Mutating an antibody Fv against a DUF4325 domain protein

The target was a DUF4325 domain-containing protein from an unclassified Elusimicrobiota bacterium, and the site was a largely helical, arginine-rich surface.

Target sequence: MTSSDGIKTQLKIKDLCGRSTVTRQDGKKVYRVIIKHWDKVDRIEVDFGNLTIASVSFLDEAVGQLALRYTRNEFASKIKLCRITHRDKRLLNDIITSRYRQRRKKNRI

Starting antibody: VH: EVQLVESGGGLVQPGGSLRLSCAASEFTISDYAMSWVRQAPGKGLEWVSVIHDDGDTNYADSVKGRFTISRDSSKNTLYLQMNSLRAEDTAVYYCARGYEPTYLDYWGQGTLVTVSS VL: DIQMTQPPSPLFASVGDRVTITCRASQSIRKGLAWYQQKPGKAPKLLIYKASNLYSGVPSRFSGSGSETEFTLTISSLQPDDFATYYCQQVYDDVNTFGQGTKVEIK

Folding the sequences together gives this model.
């Protein structure tokens, strides 16, 4: 885990999506906002507060897909996960590991 | 102040083993990626290994299969187990703390490992 | 592995000179580049991270620029304390390769 002293933005998923129970489509919206800010700020704090995650597909679409586009070091430097449950963090870590492996195979080709 | 103190270096014969320790103070070692970097006498820096805050590890090809990075959170200590040592492993070994996440912002003073017949 | 290439050592300079050290990556590393300073008998010190970010406590005469494959460390006015060896490192991939170093020596 690393800390950042630079320009930060906070992305409150509940506020962005307008609901407490989030879906795959909500995940795609979160992903697009992350990408929009990626090169404009030093840190994106993704806040999972007050959410019910209906499926792992939300975690994958919102955050997991970043591992296909960015390296582990880039992800860890840019993204801070706030108020995520232990269960959801464990699920997300598994998704991210799978996506890094997939990215390595794709970049070889 | 953040401090990293390496120990366990010394003279060892080719094929031998050695375990390096790196005691950390003023921060919790498991909150950071921690790395080993070595420098042969009169030569440049060579990255050796990392253990990330989630426990995942990576190794340089030159040491893969022979070296193992690990940590003990209860002792706030990083380790490098070095097996099947070769003359080309002779170097000062530094431990270093990761920043954002593997830029190396704090370094120990190093411990010398000499592999010689 | 991503190879990092620095110009041959030594680079001779005088106090007050503008010094430029280059580093080339064998493939794109975007902005995943660090610069370190090392003096004899001492551990390296982090100067620049993410290609252009000045690490806390580093004098403002140091700056970094570049992206992708070509990177530059600049010392705007060389001071006596700046005679040292400078290393670049890619911090983009899982294996964080160093350049060979560039020694800045007194002219």
């Amino acid at each position: 885990m690393t800390s950042s002293d630079g320009i930060k933005t906070q992305l409150k998923i509940k506020d962005l999506c307008g609901r407490s129970t989030v879906t795959r489509q909500d995940g795609k919206k979160v992903y697009r906002v992350i990408i929009k800010h990626w090169d404009k700020v030093d840190r994106i704090e993704v806040d999972f507060g007050n959410l019910t995650i209906a499926s792992v597909s939300f975690l994958d679409e919102a955050v997991g897909q970043l591992a296909l586009r960015y390296t582990r070091n880039e992800f860890a430097s840019k993204i801070k996960l706030c108020r995520i449950t232990h269960r959801d963090k464990r699920l997300l870590n598994d998704i991210i590991t799978s996506r890094y492996r997939q990215r390595r195979k794709k970049n070889r080709i | 102040e953040v401090q990293l103190v390496e120990s366990g270096g010394g003279l060892v014969q080719p094929g031998g083993s050695l375990r390096l320790s790196c005691a950390a103070s003023e921060f919790t070692i498991s909150d950071y990626a921690m790395s080993w970097v070595r420098q042969a006498p009169g030569k440049g820096l060579e990255w050796v290994s990392v253990i990330h805050d989630d426990g995942d590890t990576n190794y340089a090809d030159s040491v893969k299969g022979r070296f193992t990075i690990s940590r003990d959170s209860s002792k706030n200590t990083l380790y490098l187990q070095m097996n099947s040592l070769r003359a080309e492993d002779t170097a000062v070994y530094y431990c270093a703390r990761g920043y954002e996440p593997t830029y190396l912002d704090y370094w120990g003073q190093g411990t010398l490992v000499t592999v010689s017949s | 592995d991503i190879q990092m290439t620095q110009p041959p050592s030594p680079l001779f300079a005088s106090v007050g000179d503008r010094v430029t050290i280059t580093c080339r990556a064998s493939q794109s590393i975007r902005k995943g580049l660090a610069w370190y300073q090392q003096k004899p008998g001492k551990a390296p010190k982090l100067l620049i991270y993410k290609a252009s970010n000045l690490y806390s406590g580093v004098p403002s005469r140091f700056s970094g620029s570049g992206s992708e494959t070509e990177f530059t460390l600049t010392i705007s006015s060389l001071q006596p304390d700046d005679f040292a060896t400078y290393y670049c490192q890619q911090v983009y991939d899982d294996v964080n390769t160093f350049g060979q170093g560039t020694k800045v020596e007194i002219k």

Every structure and binding outcome here was predicted by computer, and none was measured. Numbering runs sequentially along each chain. Antibody residues carry VH or VL, and all others belong to the target.

In the starting model, which was the first lead, VH CDR-H2 met Arg72, CDR-H3 lay against Asn73, Ala76 and Ser77, and VL reached Thr71, Glu74 and Arg104.

Mutant 1 changed VL glycine 32 to leucine, VL tyrosine 55 to histidine and VL valine 91 to threonine. Only the valine had a steady contact, a backbone hydrogen bond to Asn73. The predicted verdict was reduced binding. That bond survived and VL Leu32 packed against Asn73 and Glu74, but the pose shifted and bonds to Arg69 and Ser77 disappeared, perhaps because of the added bulk.

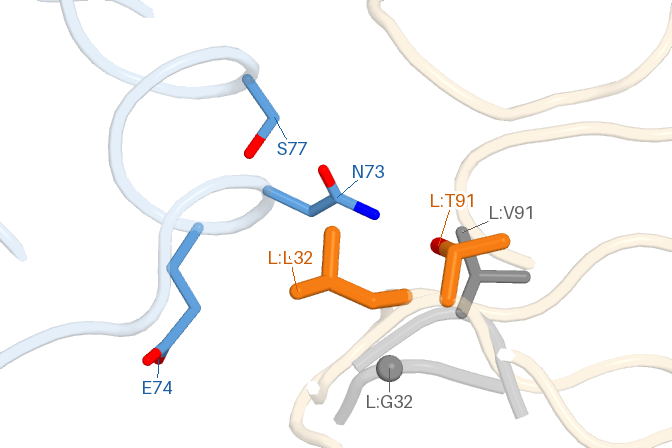
VL glycine 32 to leucine and valine 91 to threonine near Asn73, Glu74 and Ser77, with old side chains gray, new ones orange and target residues blue. These views use one predicted model apiece and draw its polar contacts as dashes; the text follows the consensus of the predictions, so the two can differ.

Mutant 2 changed VL aspartate 94, which formed a salt bridge with Arg104, to phenylalanine. With this mutation in the binder, predicted affinity fell steeply. The model could not place the antibody reliably, which suggested that pairing a carboxylate with Arg104 mattered.

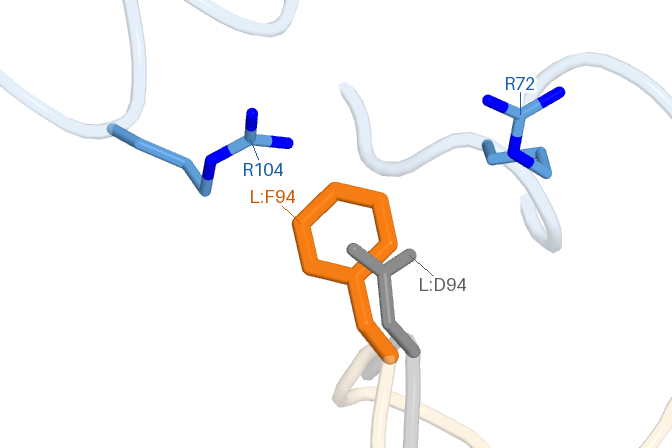
VL aspartate 94 to phenylalanine, overlaid on the lead's pose, with Arg72 and Arg104.

Mutant 3 changed VH histidine 52 to lysine, VH aspartate 54 to glycine and VH glutamate 100 to glutamine. The first two residues had touched Arg72, and the glutamate had bonded to Arg43 and Ser77. In predicted binding, the advantage went heavily to the current lead. No dependable pose emerged. Removing two acids and adding a lysine probably suited this positive surface poorly.

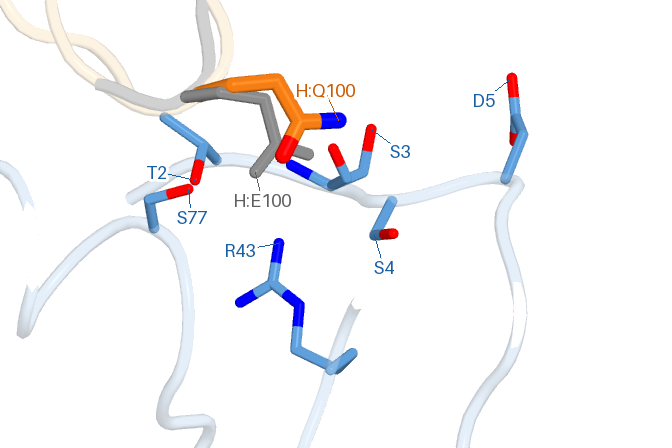
VH glutamate 100 to glutamine, overlaid on the lead's pose, with Arg43 and Ser77.

Mutant 4 changed VH aspartate 56 to glutamine, VL valine 91 to tyrosine and VL tyrosine 92 to serine. The aspartate had paired with Arg72, the valine had bonded to Asn73, and the tyrosine had touched Thr71, Glu74 and Arg103. Binding-wise, the mutant was predicted to be badly impaired. Its placement was uncertain, though exchanging large and small side chains in CDR-L3 may have spoiled the fit.

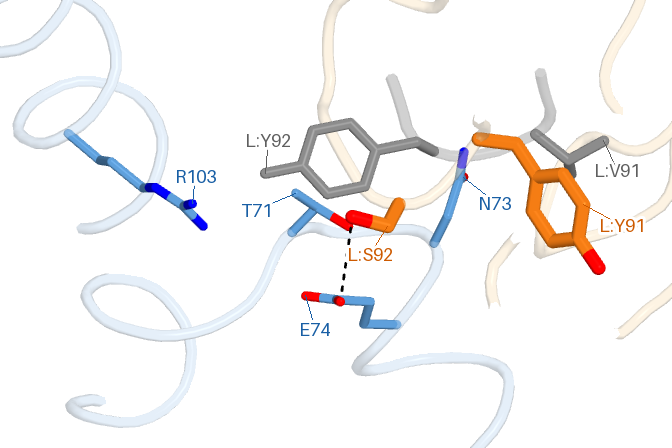
VL valine 91 to tyrosine and tyrosine 92 to serine, with Thr71, Asn73, Glu74 and Arg103.

Mutant 5 changed VH aspartate 31 to glutamate, VH aspartate 54 to tryptophan and VL tyrosine 92 to arginine. The first had no steady partner, the second paired with Arg72, and the third lay on Thr71 and Glu74. Compared with the current lead, it showed a large loss of predicted affinity. VH Trp54 reached a patch around Phe75 and Leu81, and VL Arg92 paired with Glu74. However, the pose moved and VL Arg30 lost Arg69 and Glu74, so the new contacts apparently displaced useful ones.

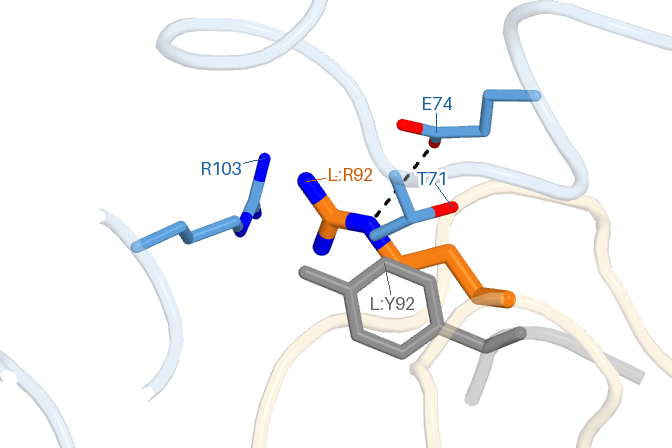
VL tyrosine 92 to arginine, with Thr71, Glu74 and Arg103.

Mutant 6 changed VH aspartate 56 to glutamate, VL arginine 30 to leucine and VL valine 91 to asparagine. These had bonded, respectively, to Arg72, to Glu74 and the Arg69 backbone, and to Asn73. Its predicted affinity was far lower, and no convincing complex formed. Leucine could make neither of the arginine's polar bonds, which was one plausible cause.

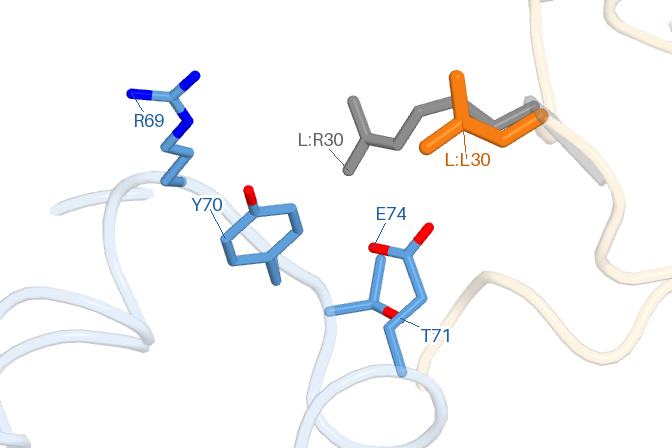
VL arginine 30 to leucine, with Arg69, Tyr70, Thr71 and Glu74.

Mutant 7 changed VH aspartate 54 to leucine, VH aspartate 56 to tyrosine and VH glutamate 100 to glycine. The aspartates had paired with Arg72 and the glutamate with Arg43. The model's verdict was greatly reduced binding. In a shifted pose, VH Leu54 lay against Leu81, Lys89 and Asn93, VH Tyr56 against Arg72, and the VH Gly100 backbone bonded to Ser77. Those contacts seemingly could not replace the combined salt bridges.

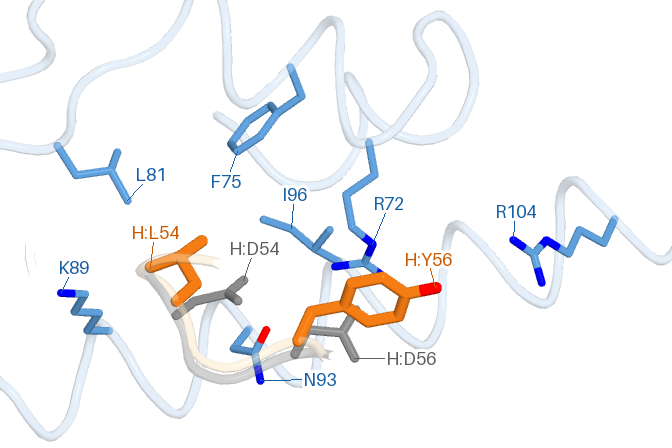
VH aspartate 54 to leucine and aspartate 56 to tyrosine near Arg72, Leu81, Lys89 and Asn93, with the earlier binder overlaid on the new pose.

Mutant 8 changed VH glutamate 100 to serine, VH proline 101 to tyrosine and VL arginine 30 to histidine. The glutamate had bonded to Arg43 and Ser77, the proline had rested on Asn73 and Ala76, and the arginine had held Arg69 and Glu74. With these mutations, predicted affinity dropped sharply, and the pose was unresolved. Tyrosine may have been too bulky against the helix, and histidine too short and weakly charged for Glu74.

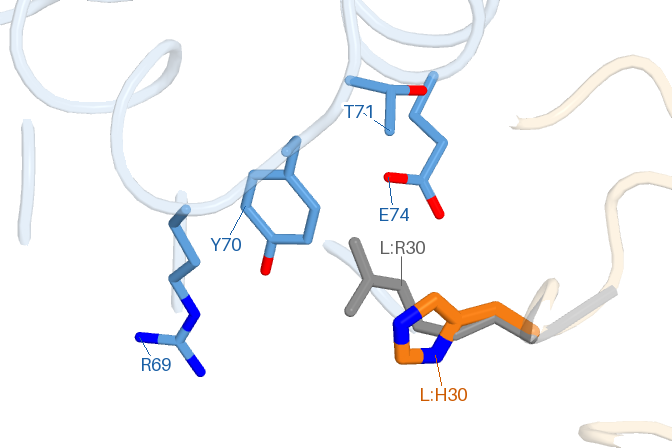
VL arginine 30 to histidine, overlaid on the lead's pose, with Arg69 and Glu74.

Mutant 9 changed VH tyrosine 32 to lysine, VL arginine 30 to histidine and VL tyrosine 92 to proline. The VH residue had no steady contact, while both VL residues touched Glu74 and its neighbors. The predicted contest went to the current lead by a wide margin. There was no trustworthy pose, possibly because both of those contacts with Glu74 were disturbed together.

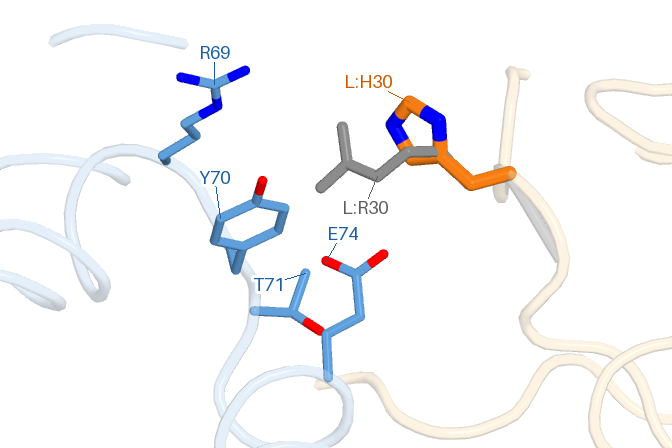
VL arginine 30 to histidine in this mutant, superimposed on the lead's pose, with Arg69, Thr71 and Glu74.

Mutant 10 changed VH proline 101, which rested on Asn73 and Ala76, to serine. Predicted binding improved, and this became the current lead. The serine kept that packing, reached Ser77 and hydrogen-bonded to Asn73, so a small polar side chain seemed to suit this spot. The pose also shifted, giving up some VL hydrogen bonds while VL Lys50 gained a salt bridge with Asp42.

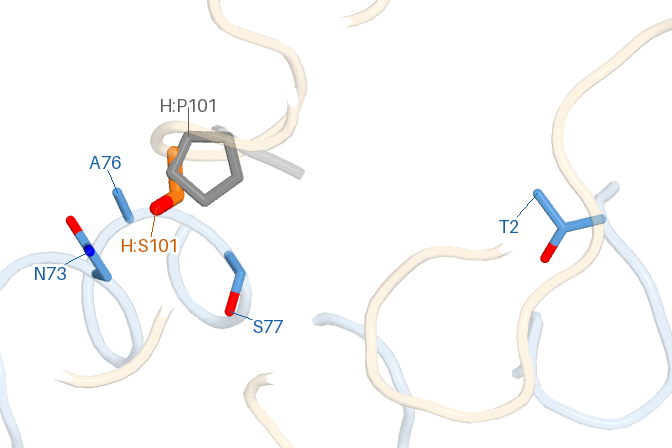
VH proline 101 to serine, with Asn73, Ala76 and Ser77.

Mutant 11 changed VH aspartate 56, which both touched and paired with Arg72, to leucine. Compared with the current lead, predicted affinity hardly changed, and the aspartate was kept. Leucine still packed against Arg72, suggesting that this particular salt bridge was dispensable.

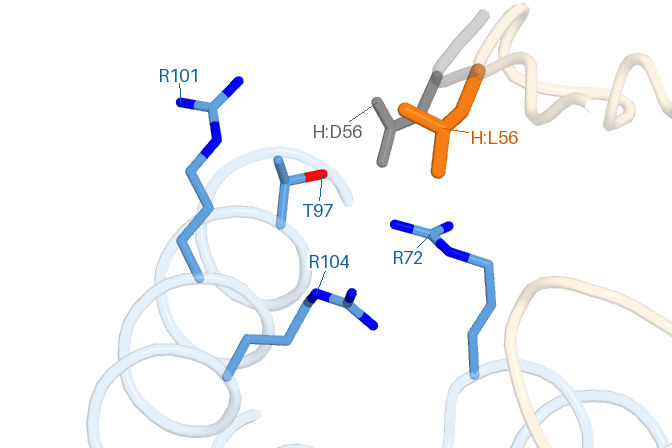
VH aspartate 56 to leucine, with Arg72 and Arg104.

Mutant 12 changed VL aspartate 94, the partner of Arg104, to tyrosine. Its predicted affinity was lower. The ring lay against Arg104 and Arg108, but the salt bridge was gone, as was the VH Thr102 bond to Asn73. As with phenylalanine, an aromatic ring appeared a poor substitute for the charge.

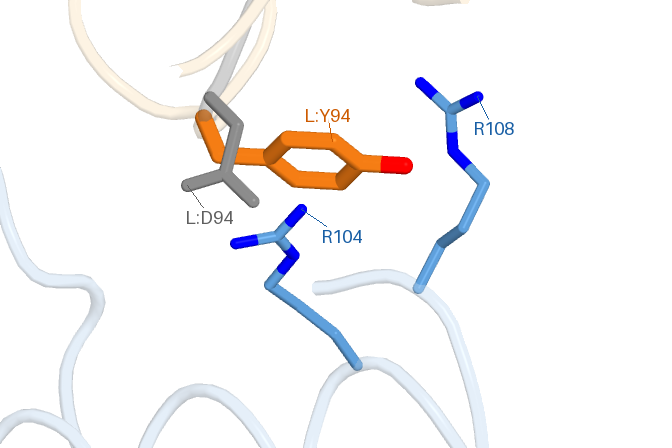
VL aspartate 94 to tyrosine, with Arg104 and Arg108.

Mutant 13 changed VH histidine 52 to tryptophan, VH glutamate 100 to proline and VL asparagine 53 to tryptophan. The histidine had touched Arg72, and the asparagine had bonded to Asp42. The glutamate had paired with Arg43 but also sat near the like-charged Asp42. The predicted verdict was improved binding, and all three mutations entered the current lead.

In the shifted pose, VH Trp52 covered Arg72 and Asn73, VH Pro100 rested on Ser77, and VL Trp53 spread over Gly6, Ile7, Val41 and Asp42. VH Tyr99 now bonded to Arg43, and VL Tyr49 to Asp42. Broader packing and relief of charge repulsion could both have helped, but no mutation was tested alone.

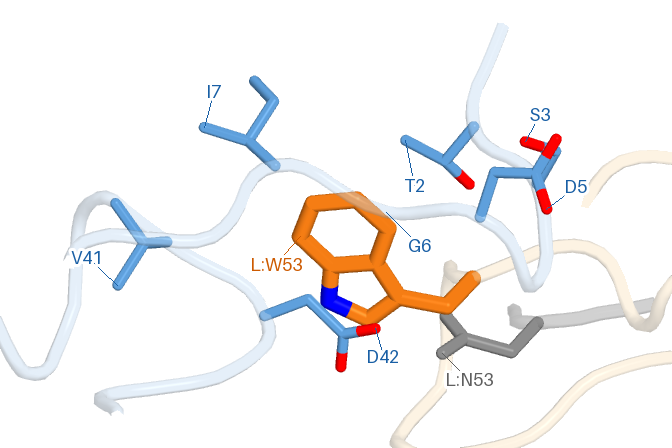
VL asparagine 53 to tryptophan, with Gly6, Ile7, Val41 and Asp42.

Mutant 14 changed VL arginine 30 to phenylalanine, VL serine 56 to glycine and VL tyrosine 92 to glutamine. The arginine had held Arg69 and Glu74, the serine had touched Ser4, and the tyrosine had covered Thr71 and Glu74. With these in place, predicted affinity fell a long way. The model settled on no reliable arrangement, again hinting that the contacts around Glu74 mattered.

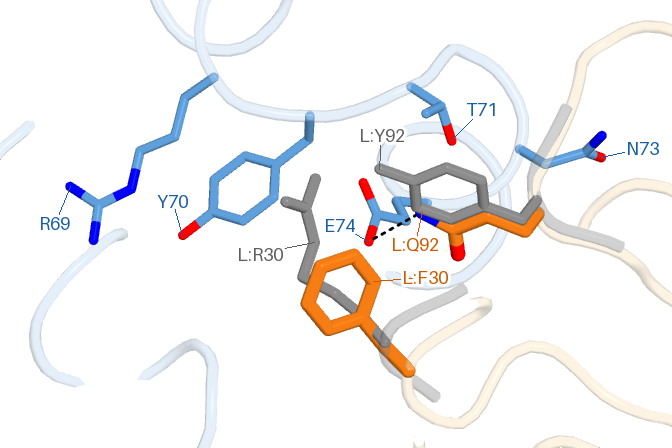
VL arginine 30 to phenylalanine and tyrosine 92 to glutamine, with Arg69, Thr71 and Glu74.

Mutant 15 again changed VH aspartate 56, still paired with Arg72, to leucine. Against the current lead, predicted binding was a tie, and the lead stayed. Leucine packed on Arg72, and VH Trp52 and VH Thr102 gained a little packing, which may have offset the lost charge.

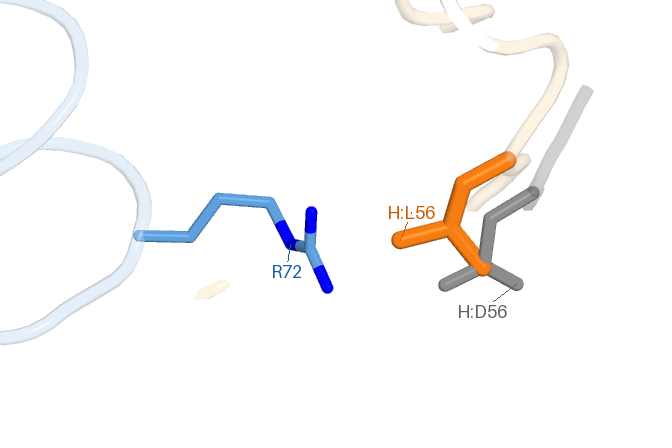
VH aspartate 56 to leucine, beside Arg72.

Mutant 16 changed VH tryptophan 52 to tyrosine, VH proline 100 to glycine and VL asparagine 96 to tyrosine. The tryptophan had covered Arg72 and Asn73, the proline had rested on Ser77, and the asparagine had grazed Asn73. Binding was predicted to be impaired. VL Tyr96 bonded to Asn73, but VH Tyr52 reached only Arg72 and VH Gly100 made just glancing contact. VH Tyr99 and VH Thr102 lost hydrogen bonds, perhaps because glycine loosened CDR-H3.

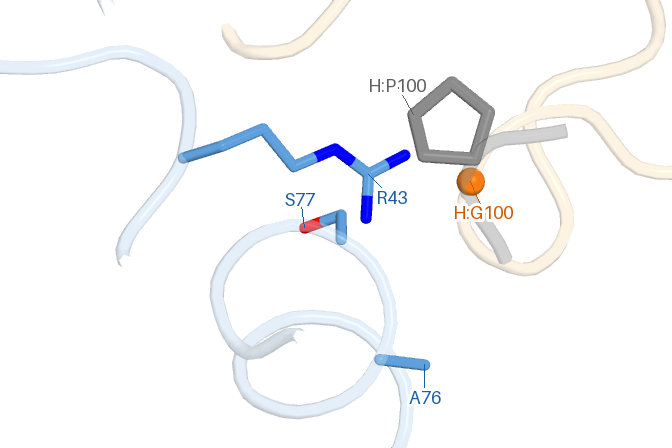
VH proline 100 to glycine, with Arg43, Ala76 and Ser77.

Mutant 17 changed VH asparagine 58 to histidine, VL serine 52 to glutamate and VL tyrosine 55 to proline. Only the tyrosine met the target, brushing Ser4. Compared with the current lead, the mutant gained predicted affinity and replaced it. VL Pro55 only skimmed Ser3 and Ser4, and the other two had no steady partners, so their own contacts did not explain the gain. The effect may have been indirect, since VH Asp53 now paired with Arg72 and VH Trp52 reached Ala76.

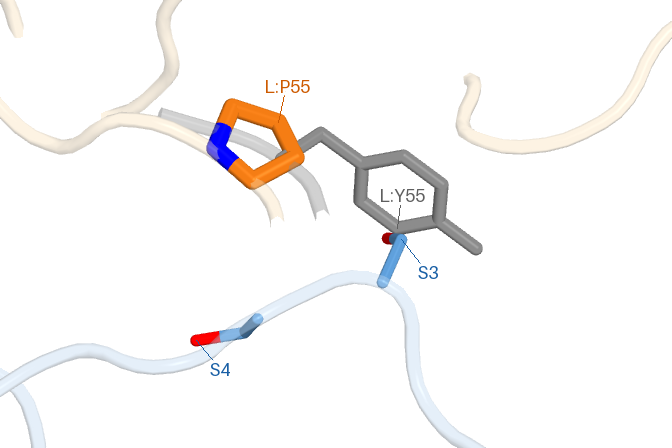
VL tyrosine 55 to proline, with Ser3 and Ser4.

Mutant 18 changed VL leucine 54, which grazed Asp5, to tyrosine. Its predicted affinity was similar, so the leucine stayed. The ring packed against Thr2 and Ser3, but this probably flexible tip of the target seemed to offer little.

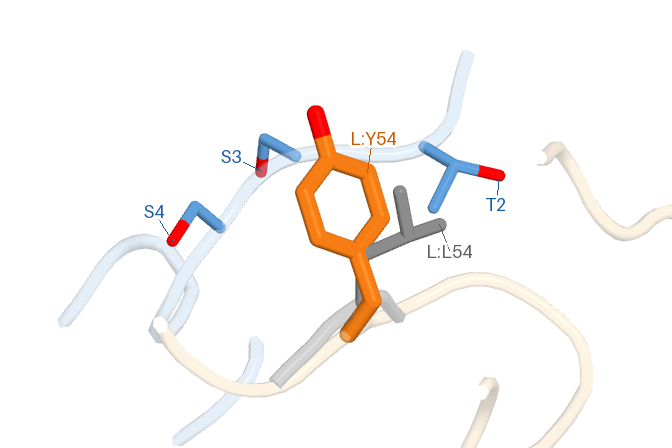
VL leucine 54 to tyrosine, with Thr2, Ser3 and Ser4.

The best design was mutant 17, which carried the mutations of mutants 10 and 13 along with its own. Its interface was confidently modelled, and its predicted binding was far better than at the start.

Final antibody: VH: EVQLVESGGGLVQPGGSLRLSCAASEFTISDYAMSWVRQAPGKGLEWVSVIWDDGDTHYADSVKGRFTISRDSSKNTLYLQMNSLRAEDTAVYYCARGYPSTYLDYWGQGTLVTVSS VL: DIQMTQPPSPLFASVGDRVTITCRASQSIRKGLAWYQQKPGKAPKLLIYKAEWLPSGVPSRFSGSGSETEFTLTISSLQPDDFATYYCQQVYDDVNTFGQGTKVEIK

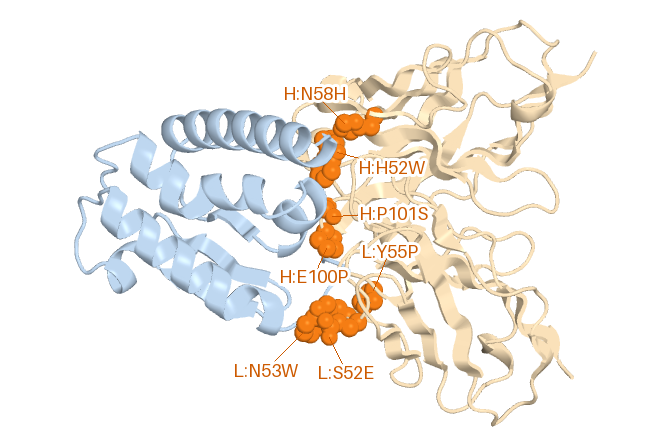
The final complex, with the target pale blue, the antibody pale orange and side chains that differ from the start as orange spheres.

Overall, the predictions favored a close fit to the helical stretch from Arg72 to Ser77, with complementary charges around it. The clearest evidence came from single mutations, which supported serine at VH 101 against Asn73 and aspartate at VL 94 against Arg104. Around Arg72, the best design had VH Trp52 and aspartates at VH 53, 54 and 56, although leucine served about as well at VH 56. It also had VH Pro100 on Ser77, VL Lys50 paired with Asp42, and the broad ring of VL Trp53 over Ile7 and Val41.

The predictions disfavored aromatic rings at VL 94 and stripping several acids from VH at once. Every mutant that replaced VL Arg30 or VL Tyr92, the partners of Glu74, or VH Asp54 or VL Val91 also scored as a weaker binder. Those four were only ever changed alongside other residues, so the case for keeping each remained suggestive.